The target is an archaeal UPF0033 domain-containing protein, with the sequence: MGIGRSIDLLGFLCPIPVHETRRVLQDSEDGEVIEVICDDPETLHDIPALCDRMGVILEKVEEKDGEFRFLIANVTGELQY

The starting antibody Fv, with heavy and light chains each numbered sequentially, is: VH: QVQLQESGPGLVKPSETLSLTCTVSGFSNTINVDHWVRQAPGKGLEWLGVILTTGFALYNTPFTSRLTISVDTSKNQFSLKLSSVTAADTAVYYCARQDLGAFGHWGQGTLVTVSS VL: EIVLTQSPDFQSVTPKEKVTITCRASQSVSNKLHWYQQKPDQSPKLLIKHTSTLESGIPSRFSGSGSGTDFTLTINSLEAEDAATYYCQQSHNFPRTFGQGTKLEIK

Predicted starting complex, target first:
Amino acid sequence: MGIGRSIDLLGFLCPIPVHETRRVLQDSEDGEVIEVICDDPETLHDIPALCDRMGVILEKVEEKDGEFRFLIANVTGELQY
Amino acid sequence: QVQLQESGPGLVKPSETLSLTCTVSGFSNTINVDHWVRQAPGKGLEWLGVILTTGFALYNTPFTSRLTISVDTSKNQFSLKLSSVTAADTAVYYCARQDLGAFGHWGQGTLVTVSS
Amino acid sequence: EIVLTQSPDFQSVTPKEKVTITCRASQSVSNKLHWYQQKPDQSPKLLIKHTSTLESGIPSRFSGSGSGTDFTLTINSLEAEDAATYYCQQSHNFPRTFGQGTKLEIK
Repeated sequence: MGIGRSIDLLGFLCPIPVHETRRVLQDSEDGEVIEVICDDPETLHDIPALCDRMGVILEKVEEKDGEFRFLIANVTGELQY
Repeated sequence: QVQLQESGPGLVKPSETLSLTCTVSGFSNTINVDHWVRQAPGKGLEWLGVILTTGFALYNTPFTSRLTISVDTSKNQFSLKLSSVTAADTAVYYCARQDLGAFGHWGQGTLVTVSS
Repeated sequence: EIVLTQSPDFQSVTPKEKVTITCRASQSVSNKLHWYQQKPDQSPKLLIKHTSTLESGIPSRFSGSGSGTDFTLTINSLEAEDAATYYCQQSHNFPRTFGQGTKLEIK
């Protein structure tokens, strides 16, 4: 567990960022945090919607100078005793 | 630190297919968004295409009918096939990894000569 | 496709002088303009990304400026090891495109 990997999707347009993000999240390990870096404004809607559909946690969205960074935690949310 | 290295035959006959592999090694927190770029002897840089982890690729317009880029994530490799080559395809071929939109990491390049 | 035109194509310069290379885009590329240095028989090396952000390990005598369609690479106080060919490149649109290159030689 810990900060995992980063995807640089600058210069890519809808729907490519969402499809790539889904693929990476499907292959990620429990507890891995994935950073996704985009500049297509549609990602401000599409990435959160993807996270809702997959049941993963969108921990942070940071916007600066037209670039968007999404921190997505692949967490099951279940506790084992 | 990511390292990229091109490999493949340095000599290809006209009308045949040029085939290259880029092997990615070293640890990186980045997920591959990877490109092919070439440079004819004494000429400038020419972007060929990009491949994403989904296998989705985009190609530069002149190459759309002849170029295929593919990825093998299990081997940390991506590859280039350029069919129906001519002498105009003689170039140094580079693989490169995208870093915030720019090409931050490059292979050493491999010269491919198209000759009889 | 966005055409990048560099100026000059070639320049012979004296060490310690200031060198300016320009890159003009056929349409706006926002700030998505990057600069590379290529020495003979070597791969290109990223110097500056996003117009003005100096890549780690690149000497501070290199700087970049501009926006939209007009961009400049500046070398303050040229050194002998700066003899190379310089390329601009845009990542605003596909296809990605490069300028034709500017070759710098030392007198």

None of these binders has been made or tested; all structures and outcomes are predictions.

Trial 1 puts serine in place of heavy Thr53 and arginine in place of heavy Leu100. The threonine, in CDR-H2, has no lasting target contact. The leucine, in CDR-H3, rests against target Leu10 and Ile37 while its backbone hydrogen-bonds to target Asp8. Predicted binding is about unchanged, so the starting design remains the running best. Arginine keeps the backbone bond and the Leu10 contact, and trades Ile37 for a salt bridge to target Glu67. That gain may offset the lost packing.

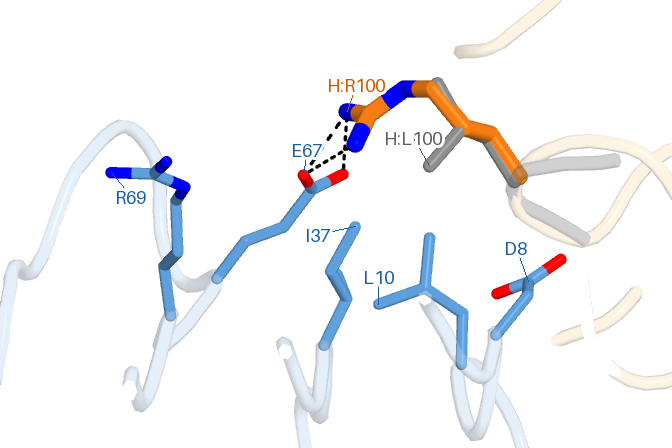
Arginine in place of heavy Leu100, with the old side chain gray, the new one orange, and target Asp8, Leu10, Ile37, Glu67 and Arg69 blue. Only one of the repeated predictions is pictured each time, with dashes for its possible hydrogen bonds; some don't hold up in repeat predictions, and the text doesn't count them.

Trial 2 combines histidine in place of heavy Asp99, which grazes target Asp8, with tyrosine in place of light Phe94, which lies against target Phe12 from CDR-L3. The pair ranks lower. Tyrosine touches target Gly11 as well as Phe12, heavy Phe56 also reaches Phe12, and histidine still only grazes Asp8. However, heavy Val33 loses Phe12, and target Ser6 loses its backbone bond with heavy Asn29 and its packing with heavy Ile31. A loosened CDR-H1 may be the cost, though neither swap can be singled out.

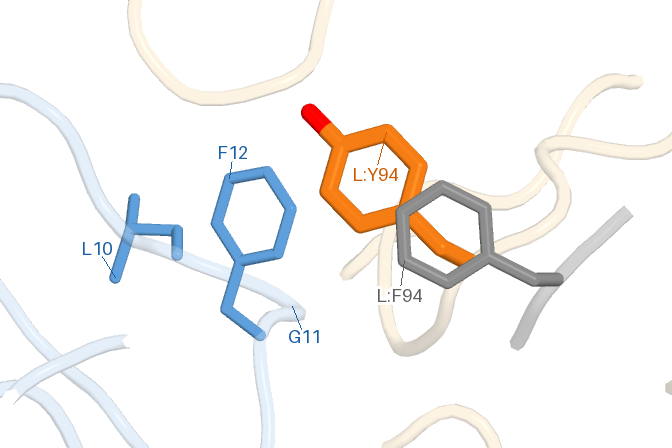
Tyrosine in place of light Phe94, beside target Leu10, Gly11 and Phe12.

Trial 3 tries leucine in place of light His50, a CDR-L2 residue that brushes target Leu10 and Glu67. The swap is predicted to diminish binding. Leucine retains only a faint contact with Glu67. A polar ring may suit that acidic neighbour better than a hydrocarbon does, but such light contacts are thin evidence.

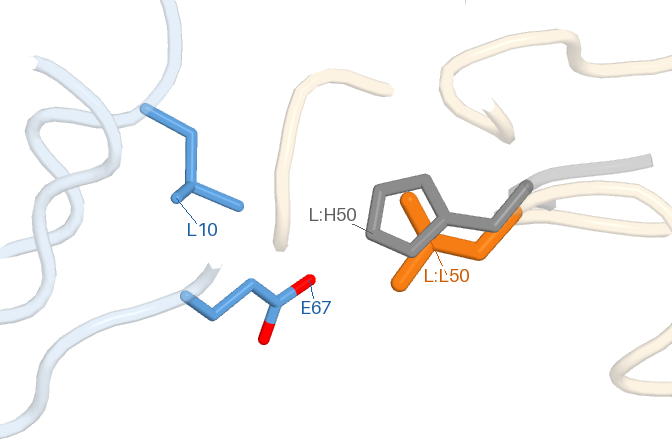
Leucine in place of light His50, near target Leu10 and Glu67.

Trial 4 alters CDR-H2, with methionine in place of heavy Val50 and tyrosine in place of heavy Thr54. The valine sits against target Phe12, while the threonine hydrogen-bonds to target Glu20 and nestles against Glu20 and Arg23. Predicted binding is greatly reduced. The variant cannot be placed reliably on the target, so its contacts are unknown. Both new side chains are larger, and either might crowd a closely fitting surface.

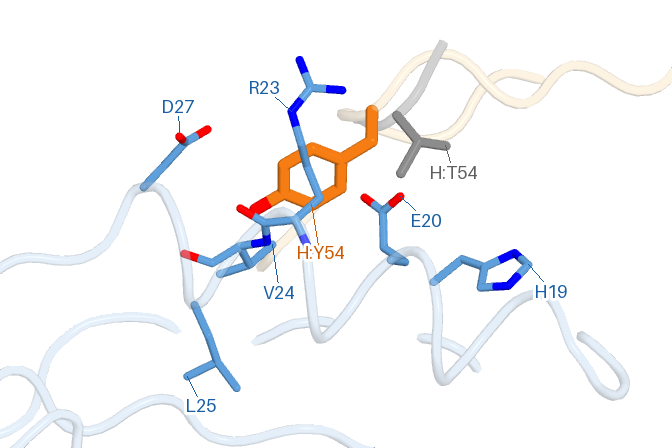
Tyrosine in place of heavy Thr54, laid onto the earlier design's pose, with nearby target residues including Glu20, Arg23 and Val24.

Trial 5 puts lysine in place of heavy Leu100, the side chain that covers target Leu10 and Ile37. This is expected to reduce affinity. The backbone bond to target Asp8 survives, but the hydrophobic packing disappears and no salt bridge replaces it. Arginine in trial 1 keeps Leu10 and reaches target Glu67, so positive charge alone seems a poor substitute for covering this patch.

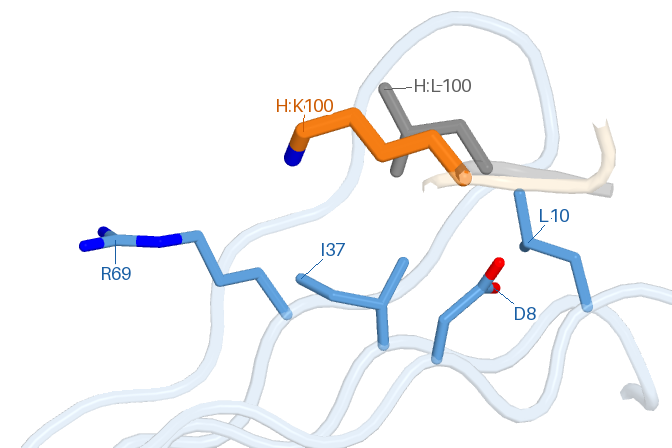
Lysine in place of heavy Leu100, with target Asp8, Leu10, Ile37 and Arg69.

Trial 6 introduces asparagine in place of heavy Gln98 in CDR-H3. The glutamine leans on target Asp8 and hydrogen-bonds both to it and to the backbone of target Leu10. The design ranks lower. Asparagine still bonds to Asp8 but loses the packing and the bond to Leu10, although heavy Leu100 now presses against Asp8. With a side chain one carbon shorter, the amide probably cannot span both partners.

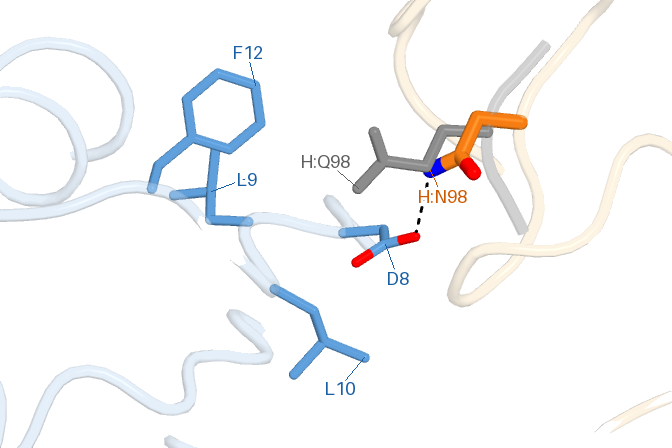
Asparagine in place of heavy Gln98, with target Asp8, Leu9, Leu10 and Phe12.

Trial 7 tests isoleucine in place of heavy Thr53, which makes no consistent contact with the target. The swap is predicted to be harmful. Isoleucine does gain a contact with target Arg23, so the contacts alone do not explain the result. One possibility is that a larger, nonpolar group sits poorly beside this charged stretch of helix, whereas the serine of trial 1 stays small and polar.

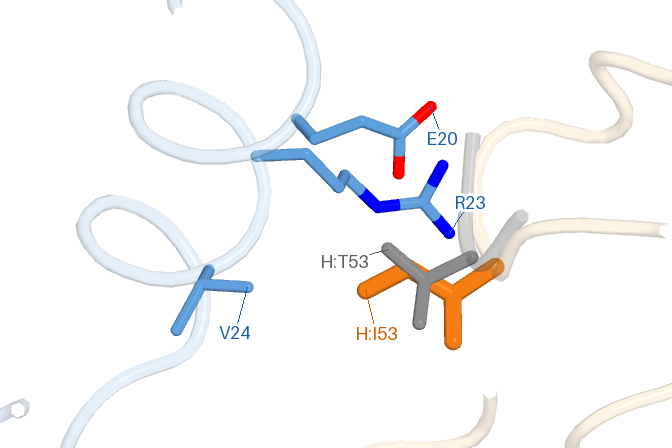
Isoleucine in place of heavy Thr53, near target Glu20, Arg23 and Val24.

Trial 8 puts threonine in place of light Ser52, a CDR-L2 residue with no regular partner on the target. It is predicted to be harmless but brings no gain, and the starting design is still the running best. Threonine does not engage the target either, as seems reasonable for a conservative swap away from the interface.

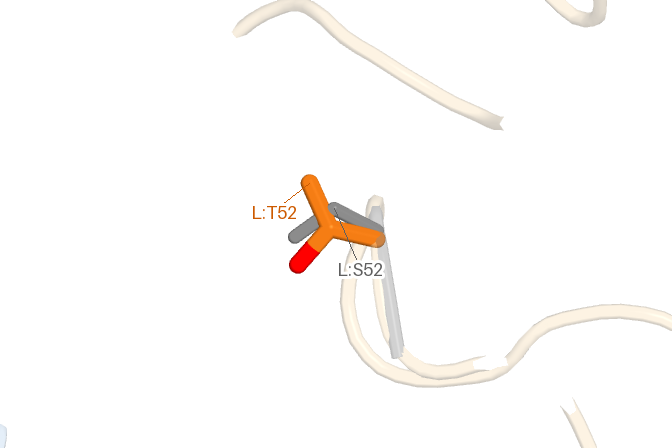
Threonine in place of light Ser52, with no target residue close enough to draw.

Trial 9 places leucine in place of heavy Phe103, a CDR-H3 residue that stays clear of the target. Predicted binding is improved, and this design becomes the running best. Leucine makes no lasting target contact either, so direct interactions cannot account for the gain. It may change how the base of the loop settles within the antibody.

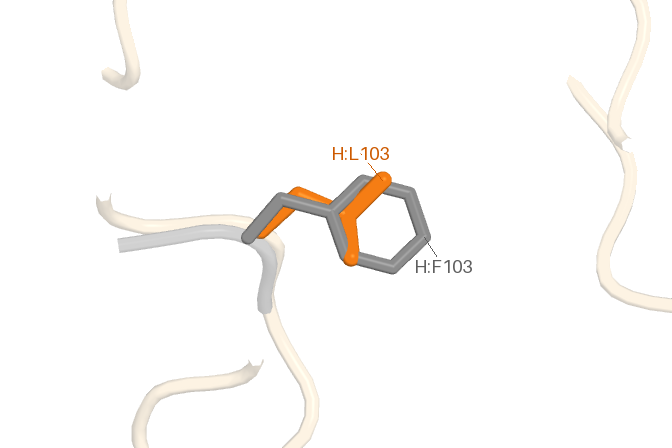
Leucine in place of heavy Phe103, with no target residue near enough to show.

Trial 10 tries arginine in place of light Lys32, which forms salt bridges from CDR-L1 to target Asp39 and Glu67. The swap is expected to enhance affinity and joins heavy Leu103 in the running best. Arginine keeps the bridge to Asp39 and also lies against that residue, while the Glu67 bridge is lost, as is a bond from light Arg96 to the backbone of target Leu10. A closer fit of the flat guanidinium group against Asp39 may outweigh those losses.

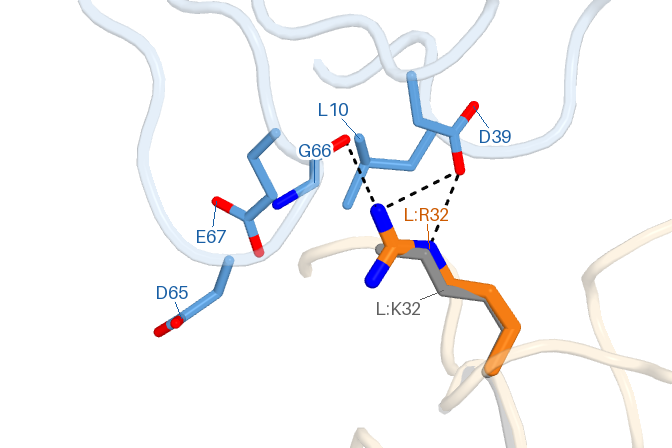
Arginine in place of light Lys32, with target Leu10, Asp39, Asp65, Gly66 and Glu67.

Trial 11 again puts leucine in place of light His50, now in the updated running best, where the histidine still skims target Leu10 and Glu67. The variant ranks lower. As in trial 3, only the slight Glu67 contact remains. Seeing this in both backgrounds suggests that histidine contributes more than its sparse contacts imply.

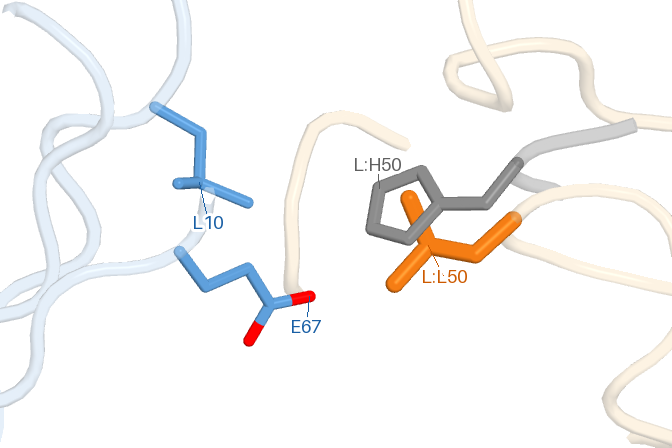
Leucine in place of light His50, alongside target Leu10 and Glu67.

Trial 12 pairs valine in place of heavy Thr30 with leucine in place of heavy Gly101. The threonine, in CDR-H1, just reaches target Ser6, and the glycine, in CDR-H3, bonds through its backbone to target Asp8. Together the swaps are predicted to diminish binding sharply. No dependable model of the complex emerges. A bulky side chain where glycine has none could distort CDR-H3, but the valine may share the responsibility.

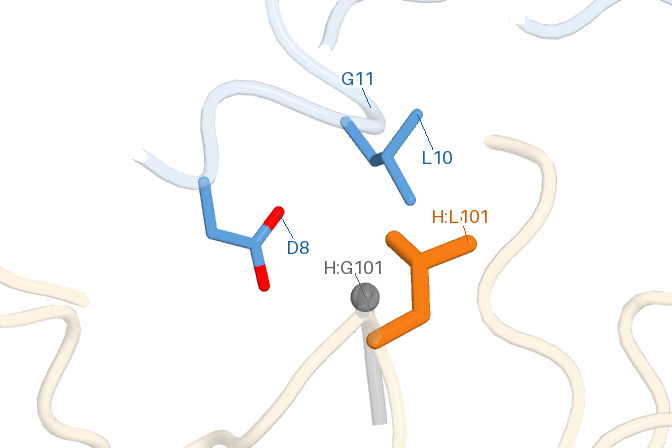
Leucine in place of heavy Gly101, with target Asp8, Leu10 and Gly11.

Trial 13 brings alanine in place of heavy Val33, which touches target Phe12 from CDR-H1, and lysine in place of light Arg32, the partner of target Asp39. Predicted binding is reduced. Alanine still touches Phe12, and lysine holds Asp39 while restoring the bridge to target Glu67. Since trial 10 favors arginine on its own, the reversal probably explains at least part of the drop, leaving the effect of alanine unresolved.

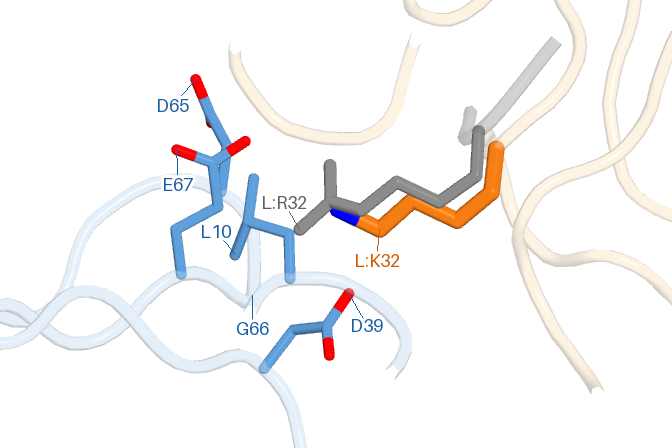
Lysine in place of light Arg32, with target Leu10, Asp39, Asp65, Gly66 and Glu67.

Trial 14 uses proline in place of heavy Val33 and serine in place of heavy Thr54. The valine meets target Phe12, and the threonine bonds to target Glu20 while resting on Glu20 and Arg23. The combination is predicted to boost binding, and both swaps enter the running best. Proline contacts target Asp8 as well as Phe12, and serine keeps the Glu20 hydrogen bond and the Arg23 contact. Heavy Thr30 now settles against target Ser6, and heavy Ile31 gains a backbone bond to Asp8 as heavy Gly101 loses its own. Proline's rigid ring may hold CDR-H1 along the target strand, though the serine's share cannot be separated out.

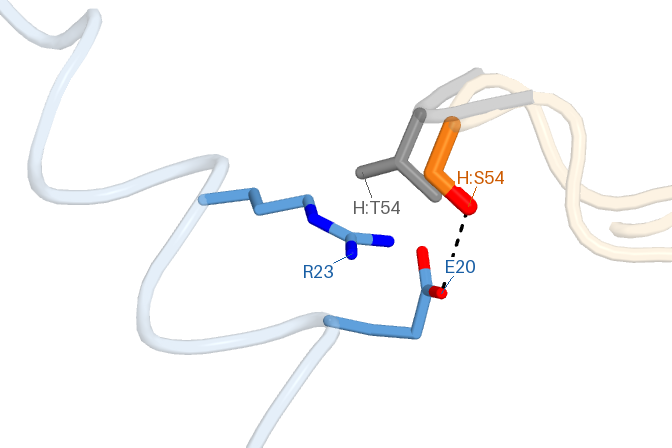
Serine in place of heavy Thr54, beside target Glu20 and Arg23.

Trial 15 puts aspartate in place of heavy Gly101, now only brushing target Asp8 and Leu10, and glycine in place of light Ser91, which grazes target Gly11 from CDR-L3. Predicted binding is essentially unchanged, and neither swap is kept. Aspartate lies against Leu10, while the new glycine has no stable contact. Heavy Leu52 gains target Leu9, and heavy Phe56 and Leu58 gain target Phe12, but light Arg32 lets go of target Asp39 and light Arg96 loses its bond to the Gly11 backbone. Heavy-chain gains appear to balance light-chain losses.

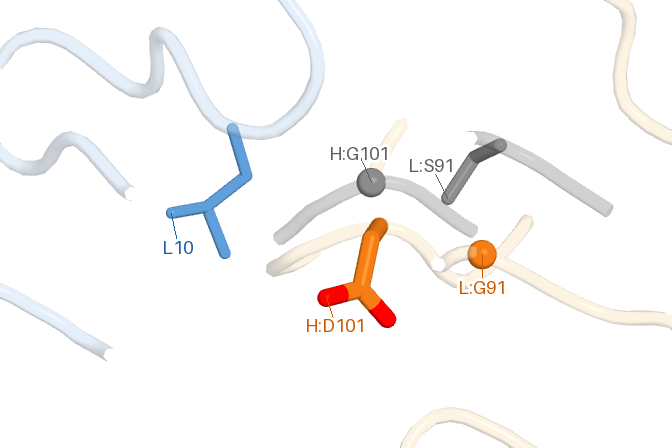
Aspartate in place of heavy Gly101 and glycine in place of light Ser91, with target Leu10.

The overall best design comes from trial 14 and carries heavy Pro33, Ser54 and Leu103 with light Arg32. It ranks far higher than the start, and its interface is confidently predicted. Its sequence is: VH: QVQLQESGPGLVKPSETLSLTCTVSGFSNTINPDHWVRQAPGKGLEWLGVILTSGFALYNTPFTSRLTISVDTSKNQFSLKLSSVTAADTAVYYCARQDLGALGHWGQGTLVTVSS VL: EIVLTQSPDFQSVTPKEKVTITCRASQSVSNRLHWYQQKPDQSPKLLIKHTSTLESGIPSRFSGSGSGTDFTLTINSLEAEDAATYYCQQSHNFPRTFGQGTKLEIK

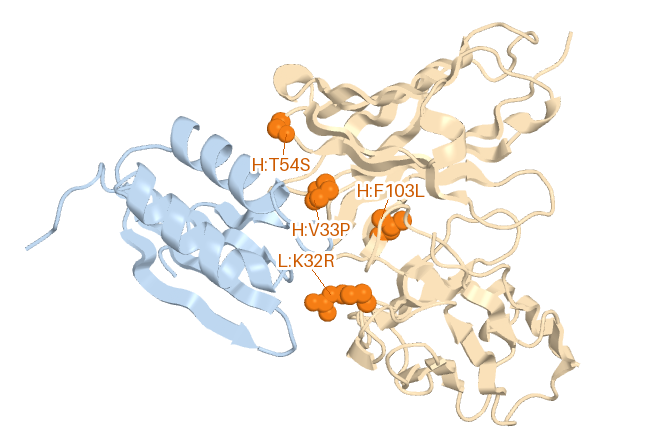
The whole final complex, with the target pale blue, the binder pale orange and the side chains that differ from the start as orange spheres.

The predictions favor a binder that pairs backbone to backbone with the target strand at Ser6 and Asp8, here through heavy Asn29 and Ile31, with the isoleucine also covering target Arg5, Ile7 and Val24. Target Phe12 suits a nonpolar surround, supplied by heavy Pro33, Val50 and Leu52 and light Phe94, while heavy Phe56 covers target Ile16. Heavy position 98 does better with the reach of glutamine, which links target Asp8 and Leu10. Heavy position 100 needs a side chain that covers Leu10, as leucine does and arginine apparently can. At the edges, the models favor a small hydroxyl residue at heavy position 54 facing target Glu20, and arginine at light position 32 facing target Asp39 and the Gly66 backbone, with light Arg96 bonding to the backbone of target Gly11. Leucine at heavy position 103 is predicted to be helpful without touching the target.

The swaps to avoid, on these predictions, are asparagine at heavy position 98, lysine at heavy 100, isoleucine at heavy 53 and leucine at light 50. Added bulk at heavy positions 50, 54 and 101 also calls for caution, since it accompanies the largest predicted losses, although only in paired swaps.